# A minibinder against the anti-anti-sigma factor of Planctomicrobium piriforme

The starting design is a 94-residue helical minibinder that lays its second and third helices against the target, an anti-anti-sigma factor from Planctomicrobium piriforme.

Target sequence: MTGMQSSFFEVQQHGDVALLVLTPDRMTEEENLEQLDRDWVALTDTYQIRHIVLDLSAVQYMTSAAIAKLIALHRRLVRNEGQLVLCSLQPEVTGTLATSHLLSYFKVAGTPAEALALYA

Starting design: RSIRELIRERFSLIIGHPEWQRIFLALLESEEEEDEDDSEEYLEDLEEIAEIFLRIMEEARENGDYSLFKDSGSSAEEEIDLFRDVLEIIREAR

On binder helix 2, E19 and W20 sit against target S100, while I23 and L27 cover target S64, I67, A68 and I71. On helix 3, the acidic E41, E44, D45 and E48 pair with target R75 and R79. Further along, binder I49, F53, I52 and I56 meet target I71 and a loop bearing H101, L102 and Y105. All structures and binding changes described here are computational predictions, not observations.

## Trial 1: I15->E/E19->L/L46->F/E48->D

Binder E19 touches target S64 and S100, and E48 engages target R75 and Y105; I15 and L46 have no steady contact. Predicted binding is much weaker. No reliable pose emerges, so the loss cannot be traced to any one change.

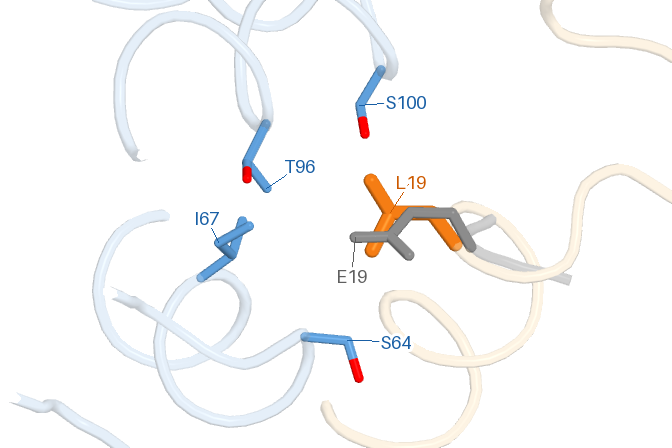
E19->L near target S64, I67, T96 and S100, with the old side chain gray, the new one orange and target residues blue. Only one of the repeated predictions is pictured each time, with dashes for its possible hydrogen bonds; the text counts only contacts that most of the models share.

## Trial 2: E48->D

Binder E48 forms a salt bridge with target R75 and a hydrogen bond with target Y105. Shortening it is predicted to destabilize the complex greatly. D48 pairs with both target arginines but leaves Y105, and binder W20 loses packing against target S100 and H101. In this background, the shorter acid seems to favor the arginines at the loop's expense.

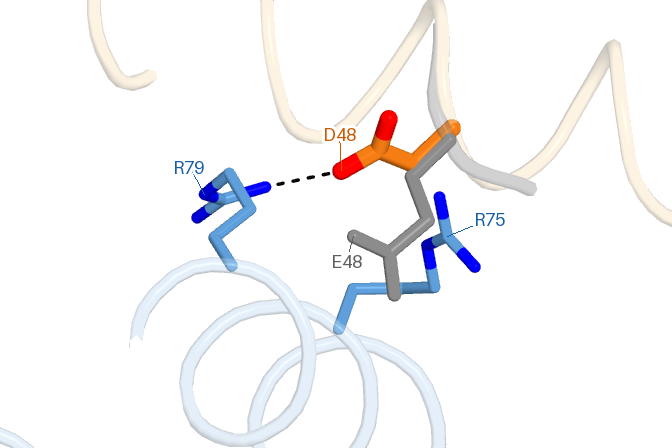
E48->D with target R75 and R79, the old binder laid onto the new pose.

## Trial 3: D45->Y/E48->F

Both binder acids pair with target R75; D45 also reaches target R79, and E48 target Y105. Predicted binding is weaker. Both rings lie against R75, and F48 also meets target I71, but their packing probably cannot repay the lost salt bridges.

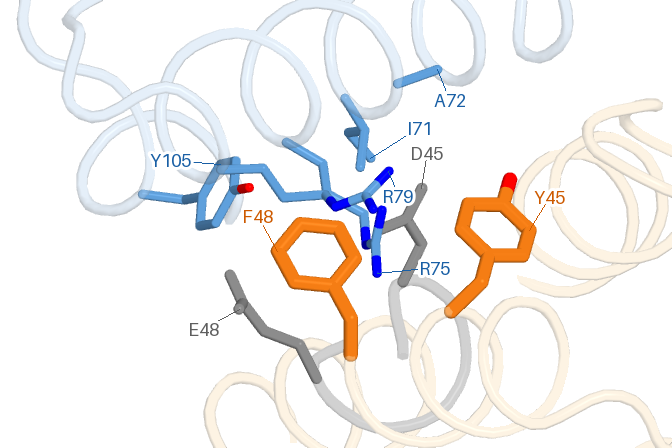
D45->Y/E48->F with target I71, A72, R75, R79 and Y105.

## Trial 4: I52->F

Binder I52 touches only target Y105. The change is predicted to stabilize the complex, and this becomes the working design. F52 spans target L102, S104 and Y105. The larger ring likely buries more of the loop, outweighing the loss of binder E48's salt bridge to target R75.

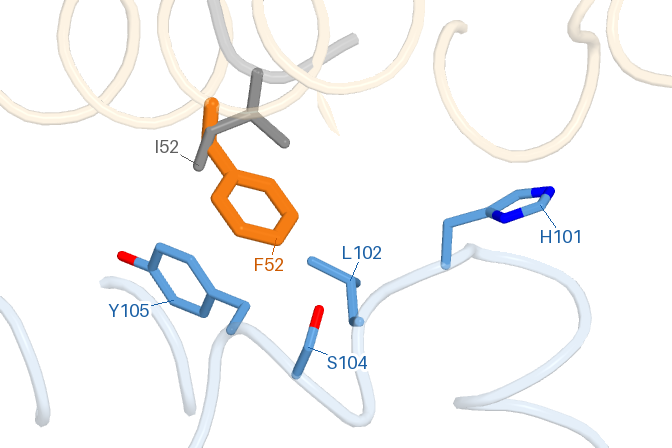
I52->F with target H101, L102, S104 and Y105.

## Trial 5: E31->W/D45->S/I49->V

Binder D45 pairs with target R75 and R79, I49 rests on target I71 and Y105, and E31 has no steady contact. The variant has weaker predicted binding. S45 only grazes R75, V49 loses Y105, and W31 finds no partner. The missing charge at 45 is a plausible cause, though it is not tested alone.

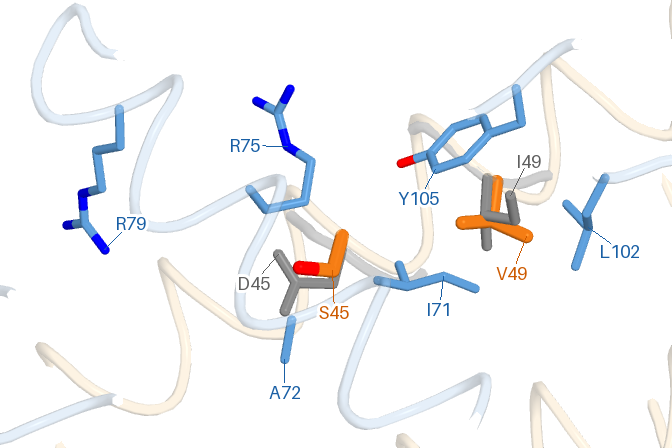
D45->S/I49->V with target I71, A72, R75, R79, L102 and Y105.

## Trial 6: R22->Q/E41->W/E44->Y

Binder E41 and E44 both form salt bridges with target R79, while R22 brushes target S64. Together the changes are predicted to destabilize the complex. W41 lies against R79, Y44 has no steady contact, and Q22 still brushes S64. Taking two acidic partners from R79 is the likeliest cost.

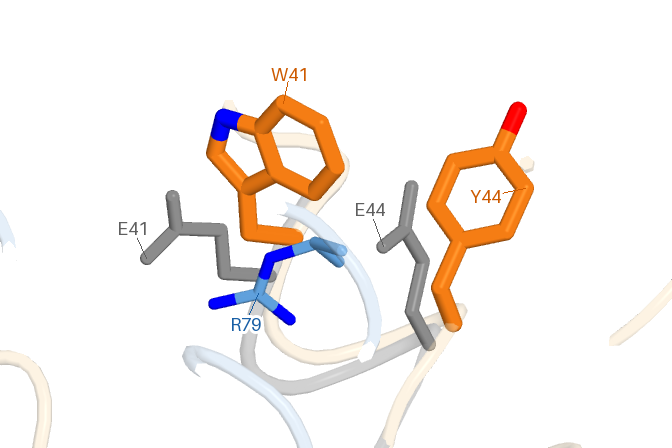
E41->W/E44->Y with target R79.

## Trial 7: L13->E/W20->F/S30->N/F52->I

Binder W20 contacts target S100 and H101, with a hydrogen bond to the S100 backbone, and F52 spans the target loop. L13 and S30 have no steady contact. Predicted binding is far weaker. F20 retains only packing against S100, and I52 reaches only target Y105. Undoing trial 4 probably explains part of the drop, and the other changes may add to it.

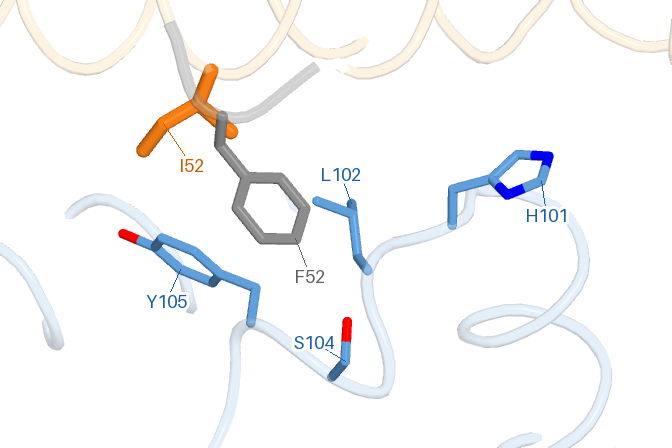
F52->I with target H101, L102, S104 and Y105.

## Trial 8: E48->Q/I56->T

Binder E48 touches target R75 and hydrogen-bonds to target Y105, and I56 grazes target H101. Predicted binding is about the same, so the working design stays. Q48 preserves both contacts, and T56 rests on H101. Since E48 has no salt bridge in this background, an amide can apparently do the same job.

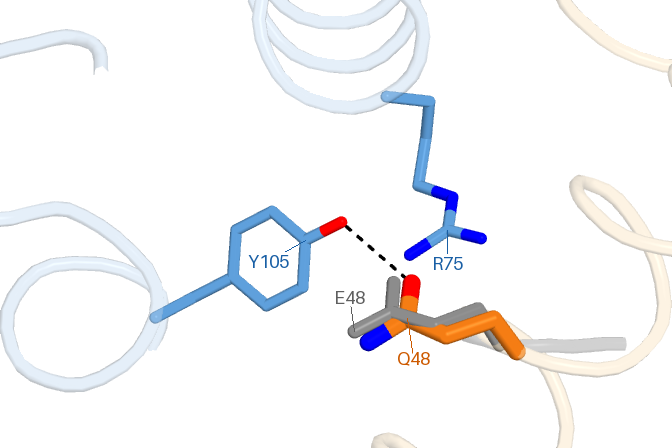
E48->Q with target R75 and Y105.

## Trial 9: E44->D/E48->D

Binder E44 pairs with target R79, and E48 contacts target R75 and Y105. Shortening both is predicted to stabilize the complex, and both changes are kept. D48 gains a salt bridge to R75 as binder D45 loses its own, and D44 only skims the arginines. Unlike in trial 2, D48 retains the hydrogen bond to Y105. Binder F52, D44 or both may let the shorter acid serve both partners.

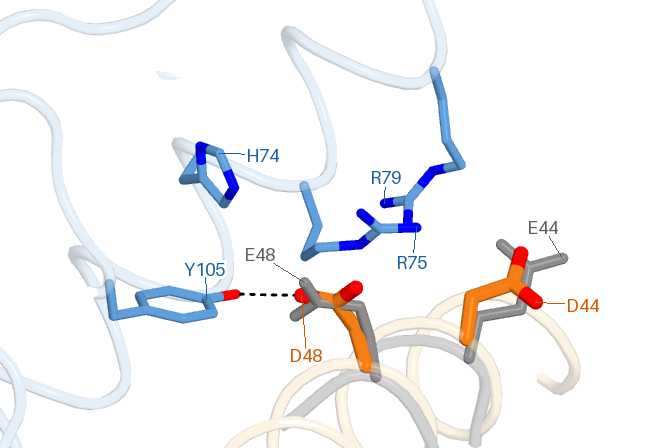
E44->D/E48->D with target H74, R75, R79 and Y105.

## Trial 10: I56->V

Binder I56 makes only glancing contact with target H101. Removing one carbon leaves predicted binding essentially unchanged, and the change is not kept. V56 rests on H101, while binder W20 loses packing against target S100. The two aliphatic side chains seem interchangeable here.

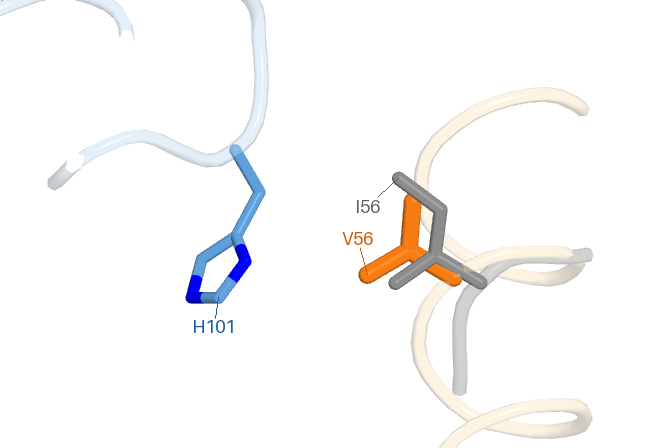
I56->V with target H101.

## Trial 11: E31->D/F53->I

Binder F53 lies against target L102, and E31, in a loop, has no steady contact. The pair is predicted to destabilize the complex severely. The binder has no dependable pose. Loss of the ring at 53 is the more natural suspect, but the two changes are not separated.

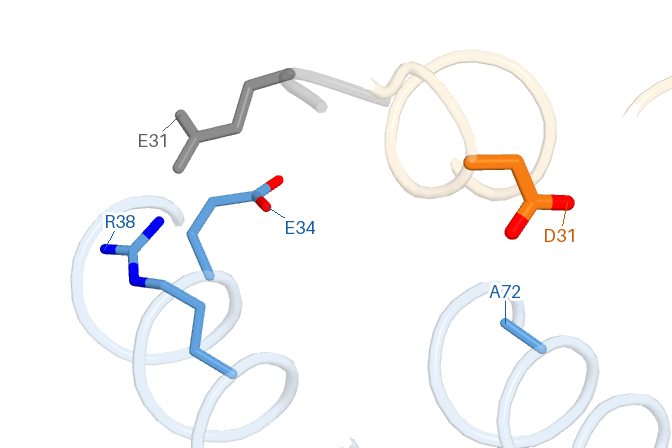
E31->D near target E34, R38 and A72, the variant laid onto the earlier design's pose.

## Trial 12: E19->H/E31->H/D45->Y

Binder E19 skims target S64, T99 and S100, E31 has no steady contact, and D45 touches target R75 and pairs with target R79. Predicted binding comes out much weaker. H19 meets T99 and hydrogen-bonds to S100, and H31 grazes target E34. Y45 shifts to target A72, and binder E41 also loses R79. Stripping R79 of its salt bridges probably outweighs the new contacts.

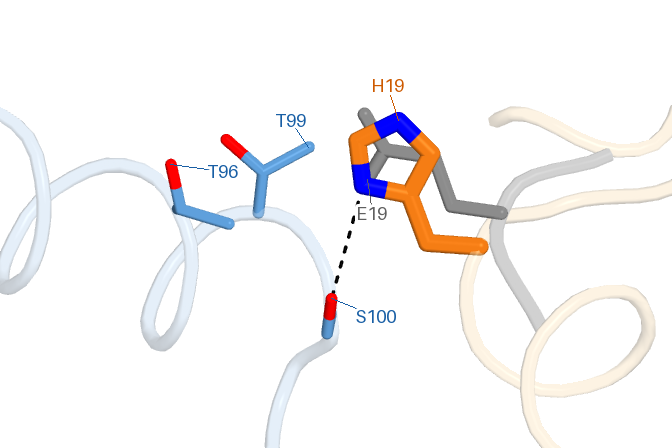
E19->H with target T96, T99 and S100.

## Trial 13: E19->Q/L27->Y/D48->A/F53->I

Binder E19 skims the target around S100, L27 covers target A68 and I71, D48 engages target R75 and Y105, and F53 meets target L102. The result is far weaker predicted binding. Q19 rests on S100, and Y27 on I71 and target A72. A48 loses both polar interactions and I53 has no steady contact, either of which could explain the drop.

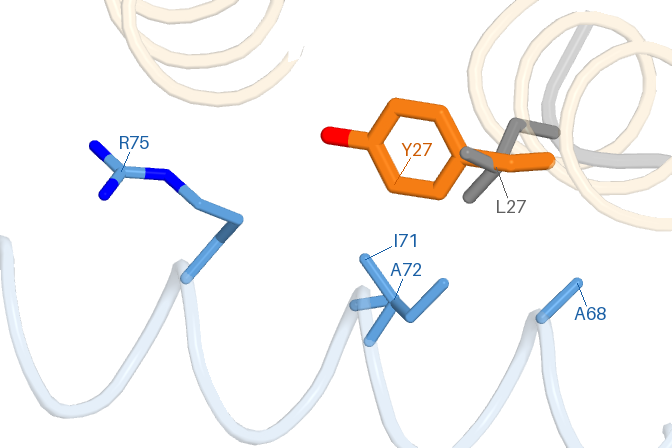
L27->Y with target A68, I71, A72 and R75.

## Trial 14: I49->V/F52->Y

Binder I49 touches target I71 and Y105, and F52 covers target L102, S104 and Y105. Predicted binding hardly moves, and the working design stands. V49 loses Y105, while Y52 keeps L102 and Y105 and hydrogen-bonds to the backbone of target H101. Both changes may be neutral, or they may cancel.

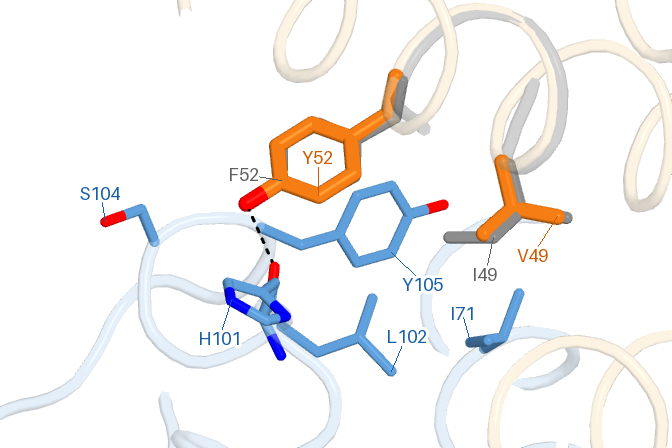
I49->V/F52->Y with target I71, H101, L102, S104 and Y105.

## Trial 15: L27->N/D44->E/I56->L

Binder L27 covers target A68 and I71, D44 skims target R75 and R79, and I56 grazes target H101. These changes are predicted to destabilize the complex greatly. No pose can be trusted. A polar asparagine may suit the nonpolar patch poorly, but there are no contacts to confirm this.

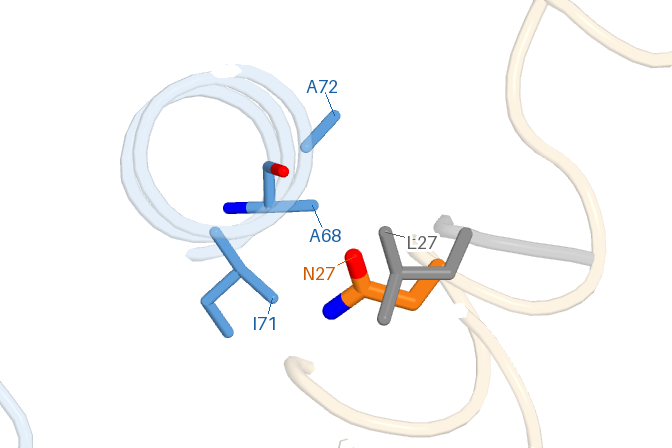
L27->N near target A68, I71 and A72, the variant laid onto the earlier design's pose.

## Trial 16: I23->W/E41->Y/F52->V

Binder I23 sits against target S64 and I67, E41 pairs with target R79, and F52 spans the target loop. Predicted binding is much weaker. The pose is uncertain; crowding at 23, lost charge at 41 and the missing ring at 52 could each contribute.

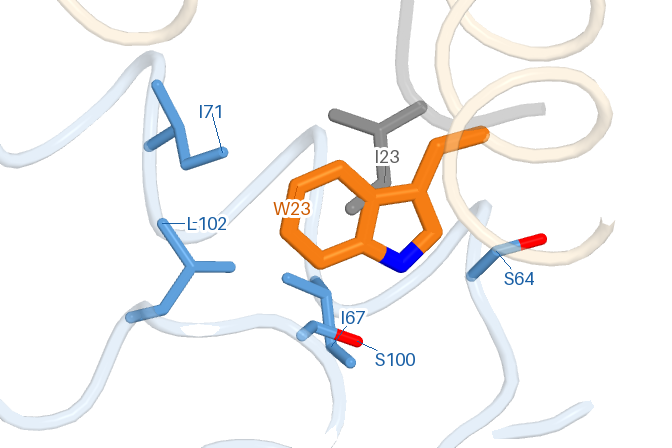
I23->W with target S64, I67, I71, S100 and L102.

## Trial 17: E19->L/W20->P/I56->F/L68->V

Binder E19 skims target S64, T99 and S100, and W20 contacts target S100 and H101. I56 grazes H101, and L68 rests on it. Predicted binding is stronger, and all four changes enter the working design. L19 covers target T96, T99 and S100, while P20, F56 and V68 surround H101. Binder D45 regains its salt bridge to target R75, though binder L27 loses its contacts.

Better nonpolar packing in this region may outweigh the loss of W20's hydrogen bond, but no single change can be credited. E19->L also appears in trial 1, with different companions and the opposite outcome.

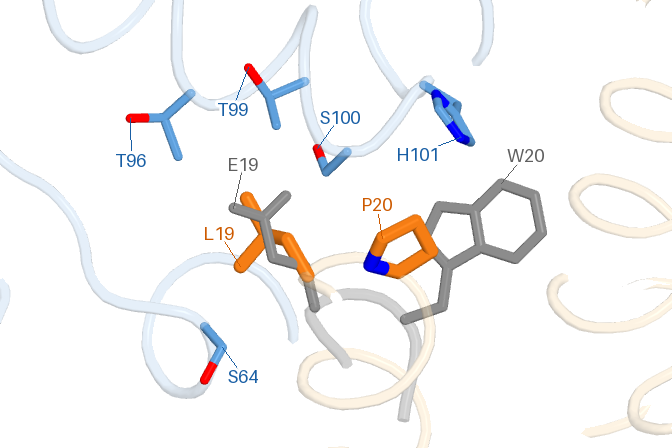
E19->L/W20->P with target S64, T96, T99, S100 and H101.

## Trial 18: E36->L/E41->D/G73->K

Binder E41 pairs with target R79, while E36 and G73 have no steady contact. The set is predicted to stabilize the complex and is carried forward. D41 keeps the salt bridge, and L36 and K73 stay off the interface. The contacts do not explain the gain.

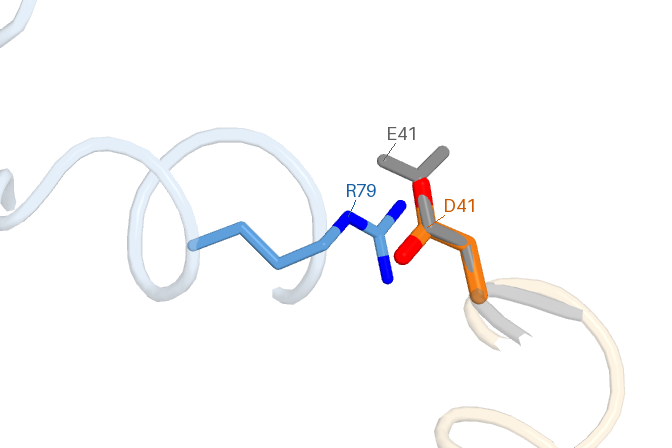
E41->D with target R79.

## Trial 19: F56->V/A60->N/E79->V

Binder F56 lies against target H101; binder A60 and E79 have no steady contact. Predicted binding is weaker, so the working design is retained. V56 still touches H101, N60 hydrogen-bonds to it, and V79 has no steady contact. However, binder P20 and F53 lose H101, and V68 loses a backbone hydrogen bond to it, suggesting a looser fit around the histidine.

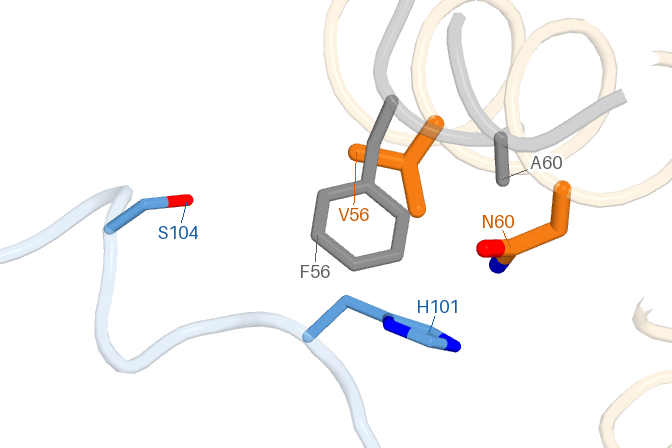
F56->V/A60->N with target H101 and S104.

## The final design

The best design comes from trial 18 and carries the changes of trials 4, 9, 17 and 18. Its predicted binding is far stronger than the start's, and its interface is modelled with confidence.

Final sequence: RSIRELIRERFSLIIGHPLPQRIFLALLESEEEEDLDDSEDYLDDLEDIAEFFLRFMEEARENGDYSVFKDSKSSAEEEIDLFRDVLEIIREAR

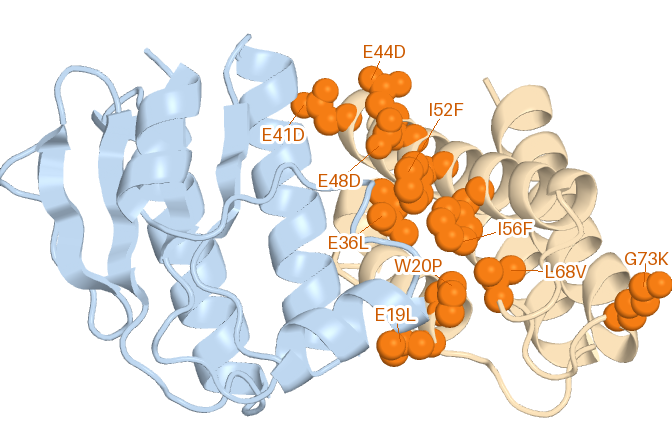
The final complex, with the target pale blue, the binder pale orange and side chains that differ from the start as orange spheres.

## What the target wants

At the target loop from H101 to Y105, the predictions favor an aromatic ring at binder position 52, the only gain traced to a single change. Binder F53 covers target L102 and joins P20, F56 and V68 around target H101. Nearby, aliphatic side chains complete the interface: binder L19 on target T96, T99 and S100, I23 on target S64 and I67, and I49 on target I71 and Y105.

Opposite target R75 and R79, the predictions favor acids at binder positions 41, 45 and 48, all aspartates in the final design. Position 48 does best when it also hydrogen-bonds to target Y105, which depends on the surrounding sequence.

The predictions argue against replacing those acids with aromatic residues, or the rings at 52 and 53 with smaller aliphatic ones. Tryptophan at 23 and asparagine at 27 also look risky. Most of these warnings rest on combined changes, so they are less certain for any single position.